# Fitting a nanobody to a sheet of mixed polarity

Burying a hydrophobic side chain is usually favorable, but burying a charged one costs hydration energy unless it finds a polar partner. A binder faces both situations on the carboxypeptidase regulatory-like domain-containing protein from Rubinisphaera, where leucines and tyrosines share a β-sheet surface with arginines and glutamates. All structures and effects described here are computed predictions for the interface, not measurements.

Target sequence: MLWNVRGLCAVMALLWAIPGCGGGDNGPQTYQVSGLVTYAGKPVSSGRIAFLPPADAGGPSYLFELNEGRYTGEVSAGQKRVEIYGTFETGEMESDDTGEKQIPVLETLPDKYNQSSELEVTISEGNNEDVNFELE

Starting nanobody sequence: QVQLQESGGGLVQAGGSLRLSCAASGSTTGDNEYTWYRQAPGKQREWVATMFGKYRIIYASSVEGRFTLSRDNAKNTVYLQMNSLKPEDTAVYYCNLLWRGIFYWGQGTQVTVSS

Folding the sequences together gives this model.
Amino acid sequence: MLWNVRGLCAVMALLWAIPGCGGGDNGPQTYQVSGLVTYAGKPVSSGRIAFLPPADAGGPSYLFELNEGRYTGEVSAGQKRVEIYGTFETGEMESDDTGEKQIPVLETLPDKYNQSSELEVTISEGNNEDVNFELE
Amino acid sequence: QVQLQESGGGLVQAGGSLRLSCAASGSTTGDNEYTWYRQAPGKQREWVATMFGKYRIIYASSVEGRFTLSRDNAKNTVYLQMNSLKPEDTAVYYCNLLWRGIFYWGQGTQVTVSS
């Protein structure tokens, strides 16, 4: 039956990578992480969230897109520094370049959530749902 | 209207180097964010590296130490220097820009690394 039994979700040898049945050889095990990012109560509609190793520690970094504030991806377990980049709607409207439409005024998130971020989270082994960031 | 054009792809032997360019046309003043993604046939798009603003750069672990992101603001161009290339780096490489809340994508440049 199989080439040596590693069928669909069977145990894998090092040289036998199959989807969903093992981590890569070049990194720690990762786990599912998902959540919502809001700023002033509204989703950060376009942006990115980065999970970084702790200061003075090595390790991989992870980056995910924010889609209506939501993100999902895989991150290794342990403490992470978090940086969040993106824009939010101010609540004001402005004319577009043509003058034909009103569009929302956008501003970038404050530096205290990215370059100067003190955001942290601990990623557990297993699924990490509702890892949310309510920014003010 | 912003358009991105990737270039610099090609065929190279394992251990070799390539430099990809992403040139932006149009105005991109203010905060911006350039990201390289890659996609191999039959695989999902994979994040490679991101430059936030002028100097903040992060890399995927699969490329860290081998790839270097840089920019030349006078040319409105971002570069991805790819060293010590491996066959698993074979992919179409896409440049992505986030500017003023909008994502812009290039059409991609093929990189093929032969063993």

Numbering is sequential along each chain, rather than by an antibody scheme. Initially, binder E33, Y37 and N96 supply polar partners for target R48, while binder W47, F52 and I58 gather around target L63. Each design mutates the working design, the best so far, and is compared with it.

## Design 1: F52S/L98F

The predicted effect of F52S/L98F is negative. In CDR2, serine removes a ring resting on target L63 and Y85. In CDR3, phenylalanine replaces a leucine that grazes target S46, G47 and R48. No reliable pose emerges, so the new contacts are unknown.

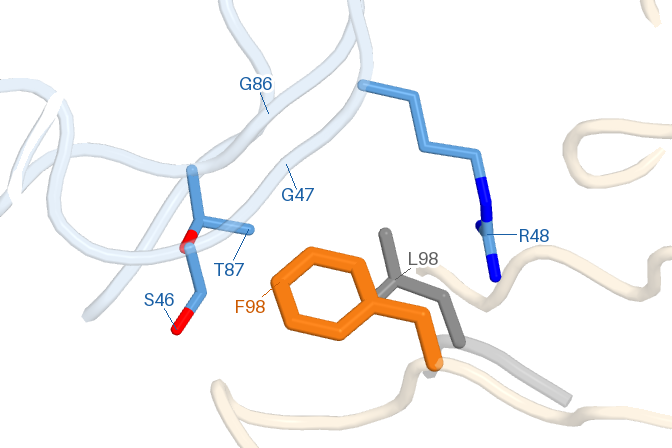
L98F near target S46, G47 and R48, with the old side chain gray, the new one orange and target residues blue. In every panel, a dashed line is a polar contact in that particular model; the text follows the consensus of the predictions, so the two can differ.

## Design 2: G53P

G53P is predicted to boost binding greatly. The CDR2 glycine has no lasting contact, whereas the proline backbone hydrogen-bonds to target Q115. Binder F52 now also meets target R48, and binder K54 lies against Q115 and forms a salt bridge with target D111. Proline restricts backbone rotation and may hold the loop in a suitable shape. This becomes the working design.

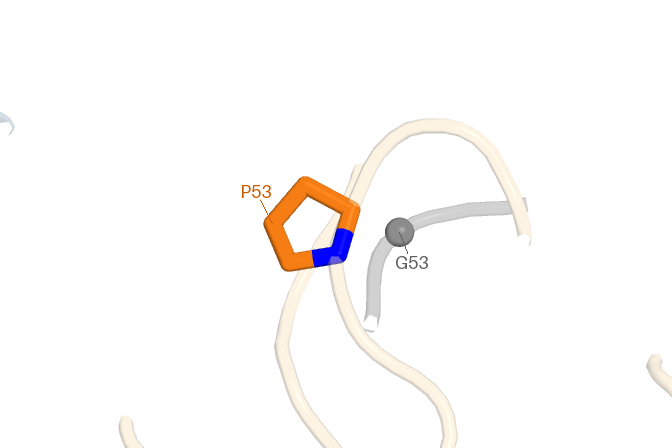
G53P, with no target residue close enough to draw.

## Design 3: I58F/R100V

I58F/R100V is predicted to be strongly deleterious. Both residues at CDR2 position 58 lie against target L52, and both at CDR3 position 100 only brush target L106. Binder P53 loses its bond to target Q115, but other contacts form, leaving the large penalty poorly explained.

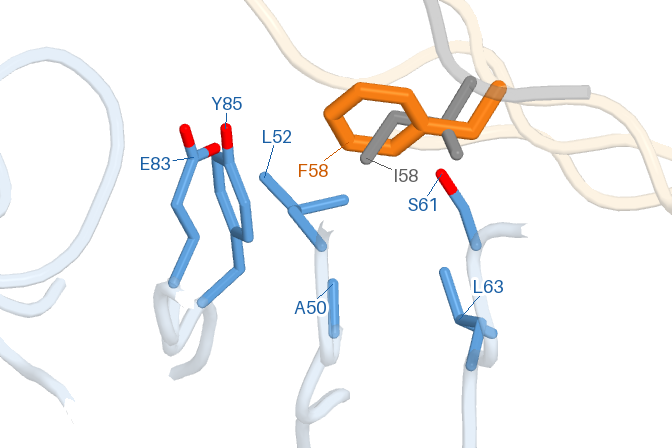
I58F beside target L52, L63 and Y85.

## Design 4: L98K/R100K

L98K/R100K is predicted to diminish binding. In CDR3, K98 turns a glancing contact with target S46 into packing and a hydrogen bond to its backbone. However, K100 loses the marginal contact with target L106, and binder F103 leaves target R48. An extra hydrogen bond does not guarantee a better interface.

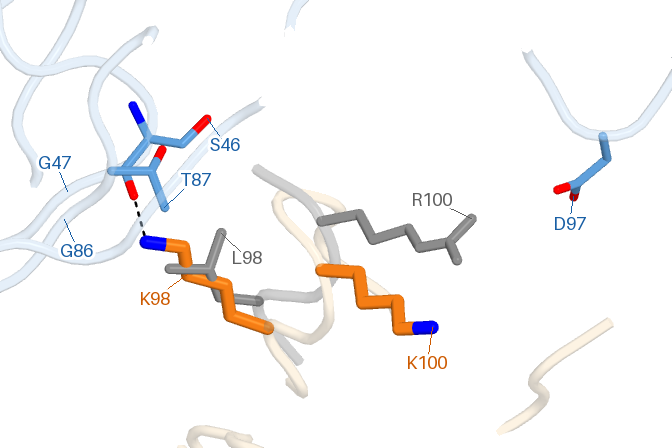
L98K/R100K near target S46, G47 and T87.

## Design 5: K54D/G101S

For K54D/G101S, the predicted effect is strongly negative. Charge reversal in CDR2 removes the salt bridge to target D111, which could repel an aspartate. In CDR3, S101 rests on target T87 and lacks glycine's backbone bond to target S46. The nanobody shifts, and its F52 loses contact with target R48 and L63.

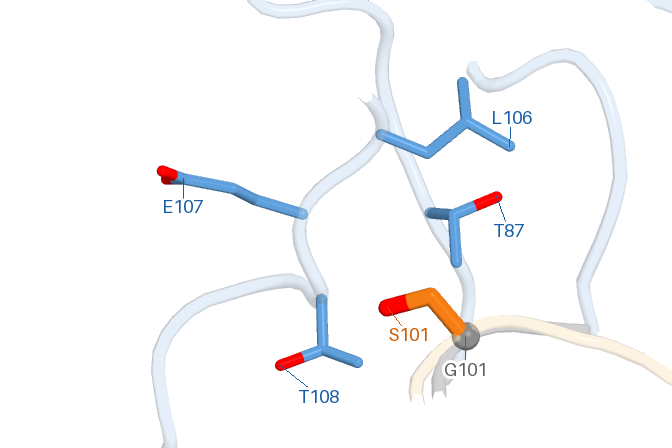
G101S near target T87 and L106, with the old binder laid onto the new pose.

## Design 6: F52W/N96F

F52W/N96F is predicted to diminish binding sharply, and no dependable pose is found. Tryptophan enlarges the ring lying against target R48, L63 and Y85, while phenylalanine in CDR3 cannot reproduce asparagine's hydrogen bond to R48. Crowding or the lost polar partner could be responsible.

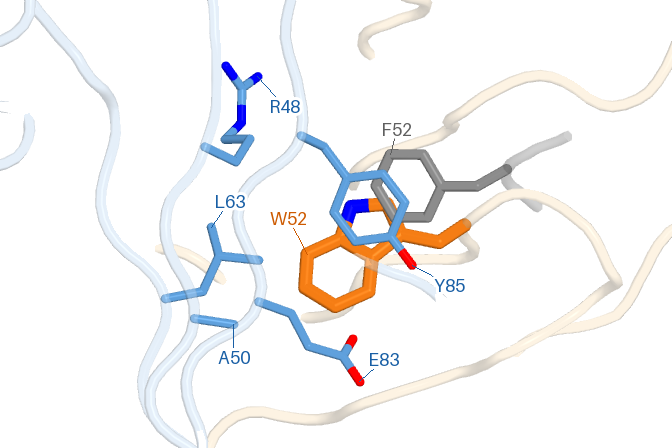
F52W among target R48, L63 and Y85.

## Design 7: F52M/R56T

The CDR2 pair F52M/R56T is predicted to be highly deleterious. Flexible methionine keeps the contact with target Y85, but not those with R48 and L63. Threonine removes a positive charge from beside target R81, yet gives up the salt bridge to target E83. Binder P53 also loses its bond to target Q115.

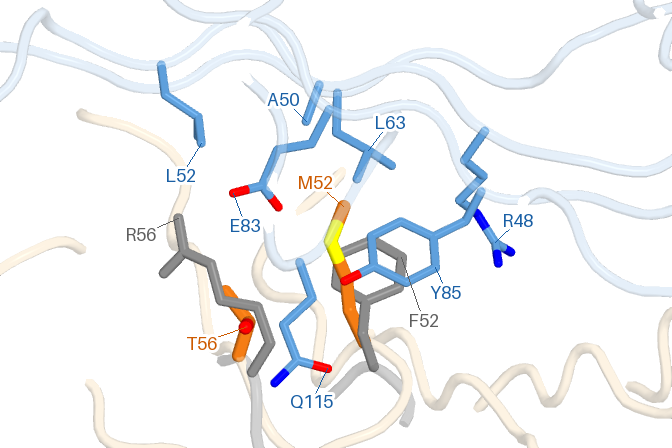
F52M/R56T near target L63, E83 and Y85.

## Design 8: F52Y/G101Y

F52Y/G101Y has a large negative predicted effect. It adds a hydroxyl to the ring beside target L63 and a bulky side chain where the binder backbone bonds to target S46. Either might fit poorly, but the pose is too uncertain to tell.

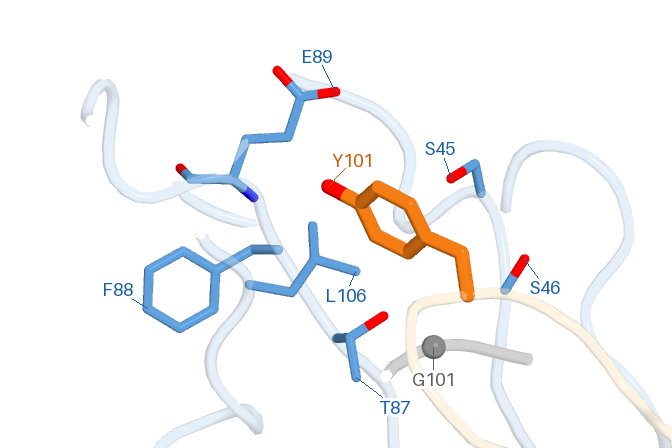
G101Y near target S46, T87 and L106.

## Design 9: F52D/R56T

F52D/R56T is predicted to diminish binding severely, again without a trustworthy pose. Aspartate introduces charge where phenylalanine covers hydrophobic target L63, probably a costly exchange. Threonine also cannot replace arginine's salt bridge to target E83.

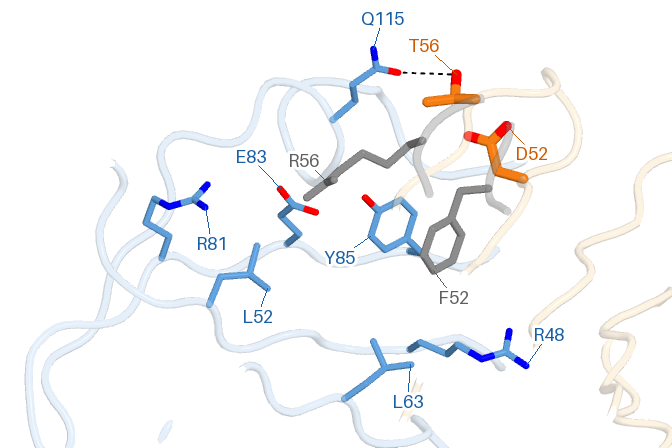
F52D/R56T near target R48, L63 and E83.

## Design 10: F52L/N96I

With F52L/N96I, the predicted effect is markedly negative. Leucine retains only target Y85 among the ring's partners, and isoleucine merely skims target R48, to which asparagine hydrogen-bonds. The pose moves, and binder P53 loses its bond to target Q115. Hydrophobicity alone seems insufficient at these positions.

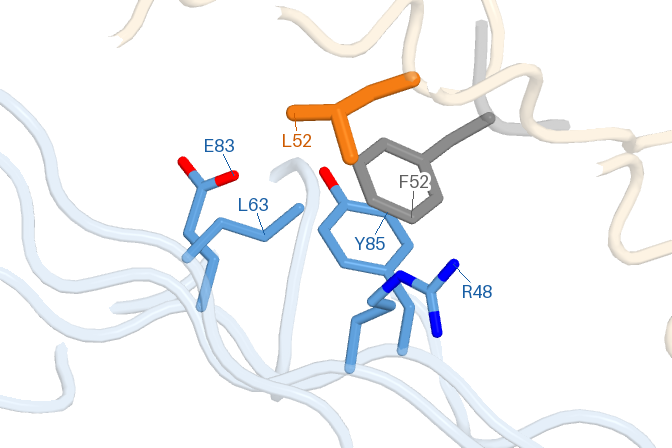
F52L near target R48, L63 and Y85.

## Design 11: Y55D/I102K

Y55D/I102K is predicted to be beneficial. Neither position, in CDR2 and CDR3 respectively, contacts the target consistently before or after. Elsewhere, binder T35 settles against target R48 and binder F103 against target G47. The effect may be indirect, and the contacts do not reveal its cause. Both mutations enter the working design.

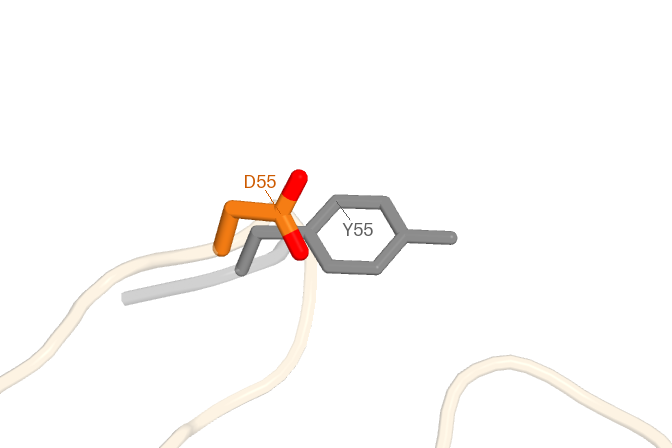
Y55D, with no target residue near enough to show.

## Design 12: F52N/I58L

F52N/I58L is predicted to diminish binding substantially. Asparagine touches and hydrogen-bonds to target Y85 but abandons R48 and L63, while leucine preserves the contact with target L52. Binder Y37 also loses its hydrogen bond to R48. The new polar bond appears a poor substitute for broad aromatic packing.

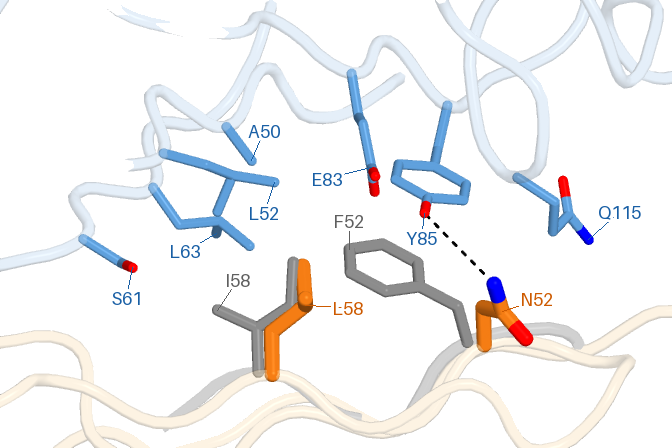
F52N/I58L near target L52, L63 and Y85.

## Design 13: F52Y

F52Y alone is predicted to be strongly deleterious. Tyrosine stays against target Y85 but loses R48 and L63, and binder E33 no longer packs against R48. Since only a hydroxyl is added, the site seems to need phenylalanine's particular shape and nonpolar edge.

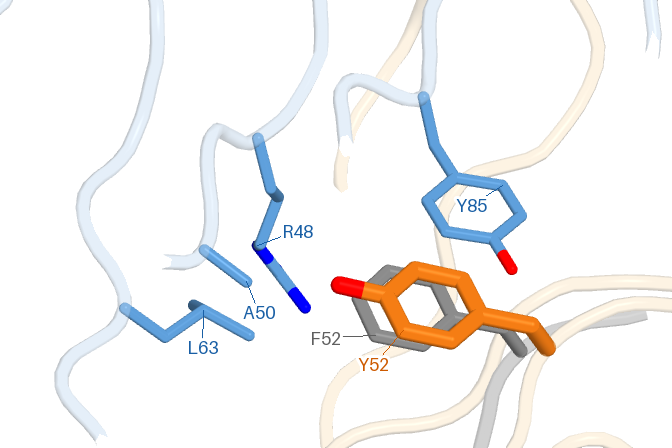
F52Y beside target R48, L63 and Y85.

## Design 14: G101S

The predicted effect of G101S alone is negative. Serine preserves the backbone bond to target S46 and adds a hydrogen bond to target T87. The contacts do not explain the decline, although a hydroxyl can cost more to desolvate than its bond repays.

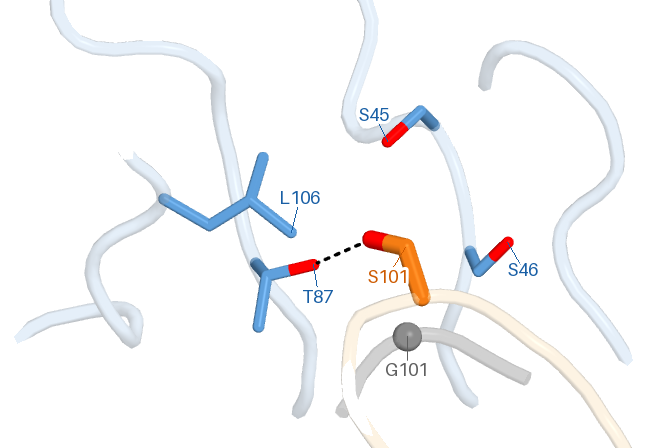
G101S near target S46 and T87.

## Design 15: E33D/G101A

E33D/G101A is predicted to boost binding. The shorter CDR1 acid retains its packing and salt bridge with target R48, and alanine keeps the backbone bond to target S46. Binder L98 gains contact with target G47 and R48, while binder F103 trades G47 for target E65. CDR3 may sit more snugly, though neither mutation can be credited separately. This is the new working design.

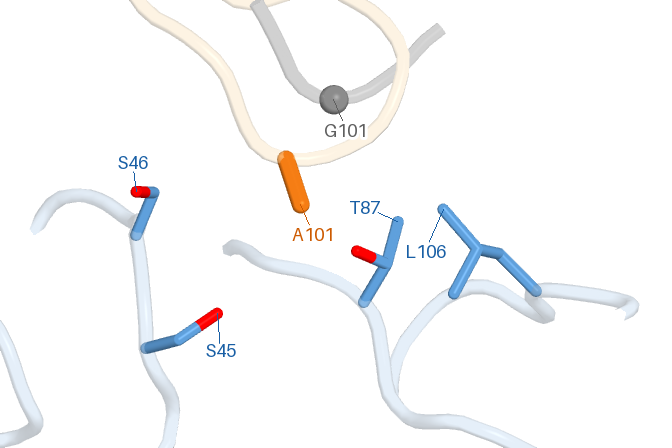
G101A near target S46 and T87.

## Design 16: L98W/R100G

L98W/R100G is predicted to be neutral. Tryptophan leaves target R48 but keeps S46 and G47, hydrogen-bonds to S46 and extends to G86 and T87. Glycine forfeits the salt bridge that binder R100 now makes with target E94. Gains and losses may cancel, and the working design stands.

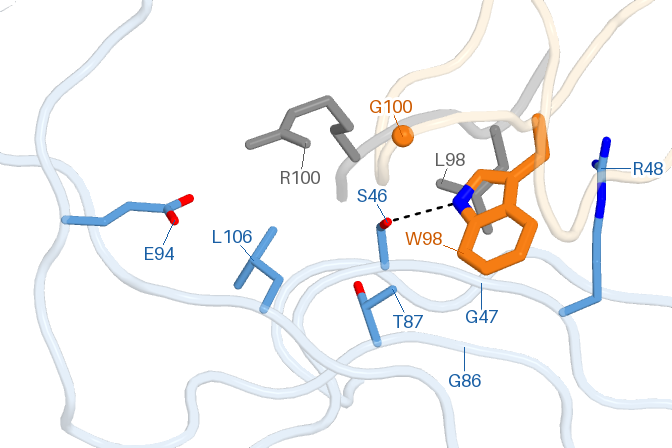
L98W/R100G near target S46, T87 and E94.

## Design 17: P53M/R56D

P53M/R56D leaves predicted binding about the same. Methionine exchanges the backbone bond to target Q115 for packing on target G86 and T108. Aspartate hydrogen-bonds to target Y85 but places like charge beside target E83, losing the salt bridge. Added packing may compensate, but neither mutation is retained.

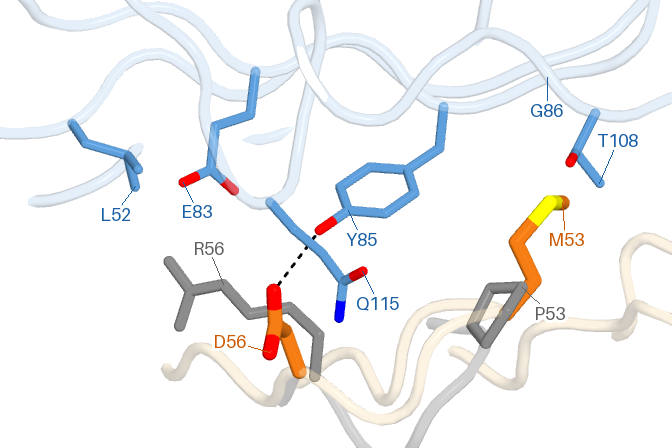
P53M/R56D near target E83, Y85 and T108.

## Design 18: R56N

R56N is predicted to diminish binding. Asparagine removes the like charge near target R81 and hydrogen-bonds to target E83 and Y85, but the salt bridge disappears and binder L98 leaves target R48. In this context, neutral bonds apparently fail to make up for the ion pair.

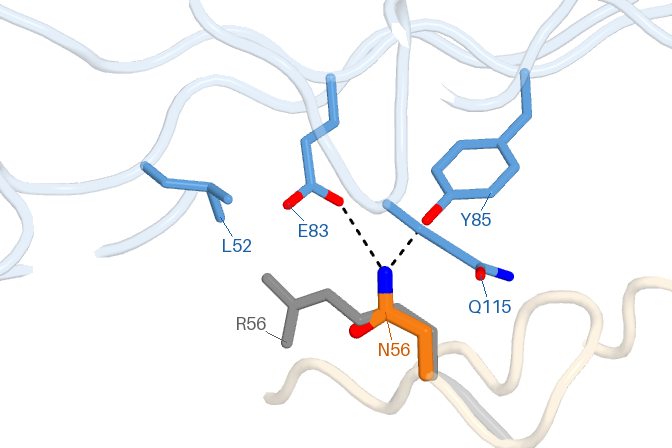
R56N near target E83 and Y85.

## What this target asks of a binder

The best design overall is design 15, which carries E33D/G53P/Y55D/G101A/I102K. It has a confidently modelled interface and is predicted to bind far better than the starting nanobody.

Final sequence: QVQLQESGGGLVQAGGSLRLSCAASGSTTGDNDYTWYRQAPGKQREWVATMFPKDRIIYASSVEGRFTLSRDNAKNTVYLQMNSLKPEDTAVYYCNLLWRAKFYWGQGTQVTVSS

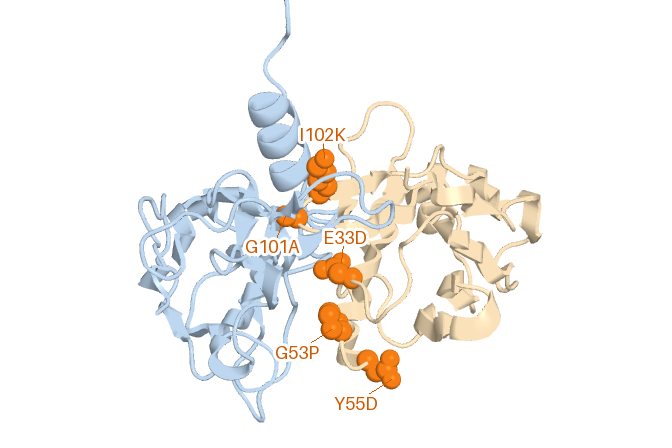
The final complex, with the target pale blue, the binder pale orange and side chains that differ from the start as orange spheres.

The predictions favor surrounding target R48 with polar partners: an acid at binder position 33 and hydrogen-bonding groups at T35, Y37 and N96. They also favor nonpolar cover for target L63 and L52, supplied by binder W47, F52 and I58. Every design replacing F52 fares worse, although only tyrosine is tested alone.

In CDR2, proline at 53 is the clearest single gain. Positive side chains at 54 and 56 pair with target D111 and E83, though P53M/R56D shows that another arrangement can do about as well. In CDR3, the models favor glycine or alanine at 101, backbone-bonded to target S46, with hydrophobic L98 and F103 packed nearby and R100 reaching target E94. D55 and K102 are favored as a pair, without steady contacts of their own.

The predictions argue against replacing F52, putting serine at 101, or trading established packing and salt bridges for extra hydrogen bonds.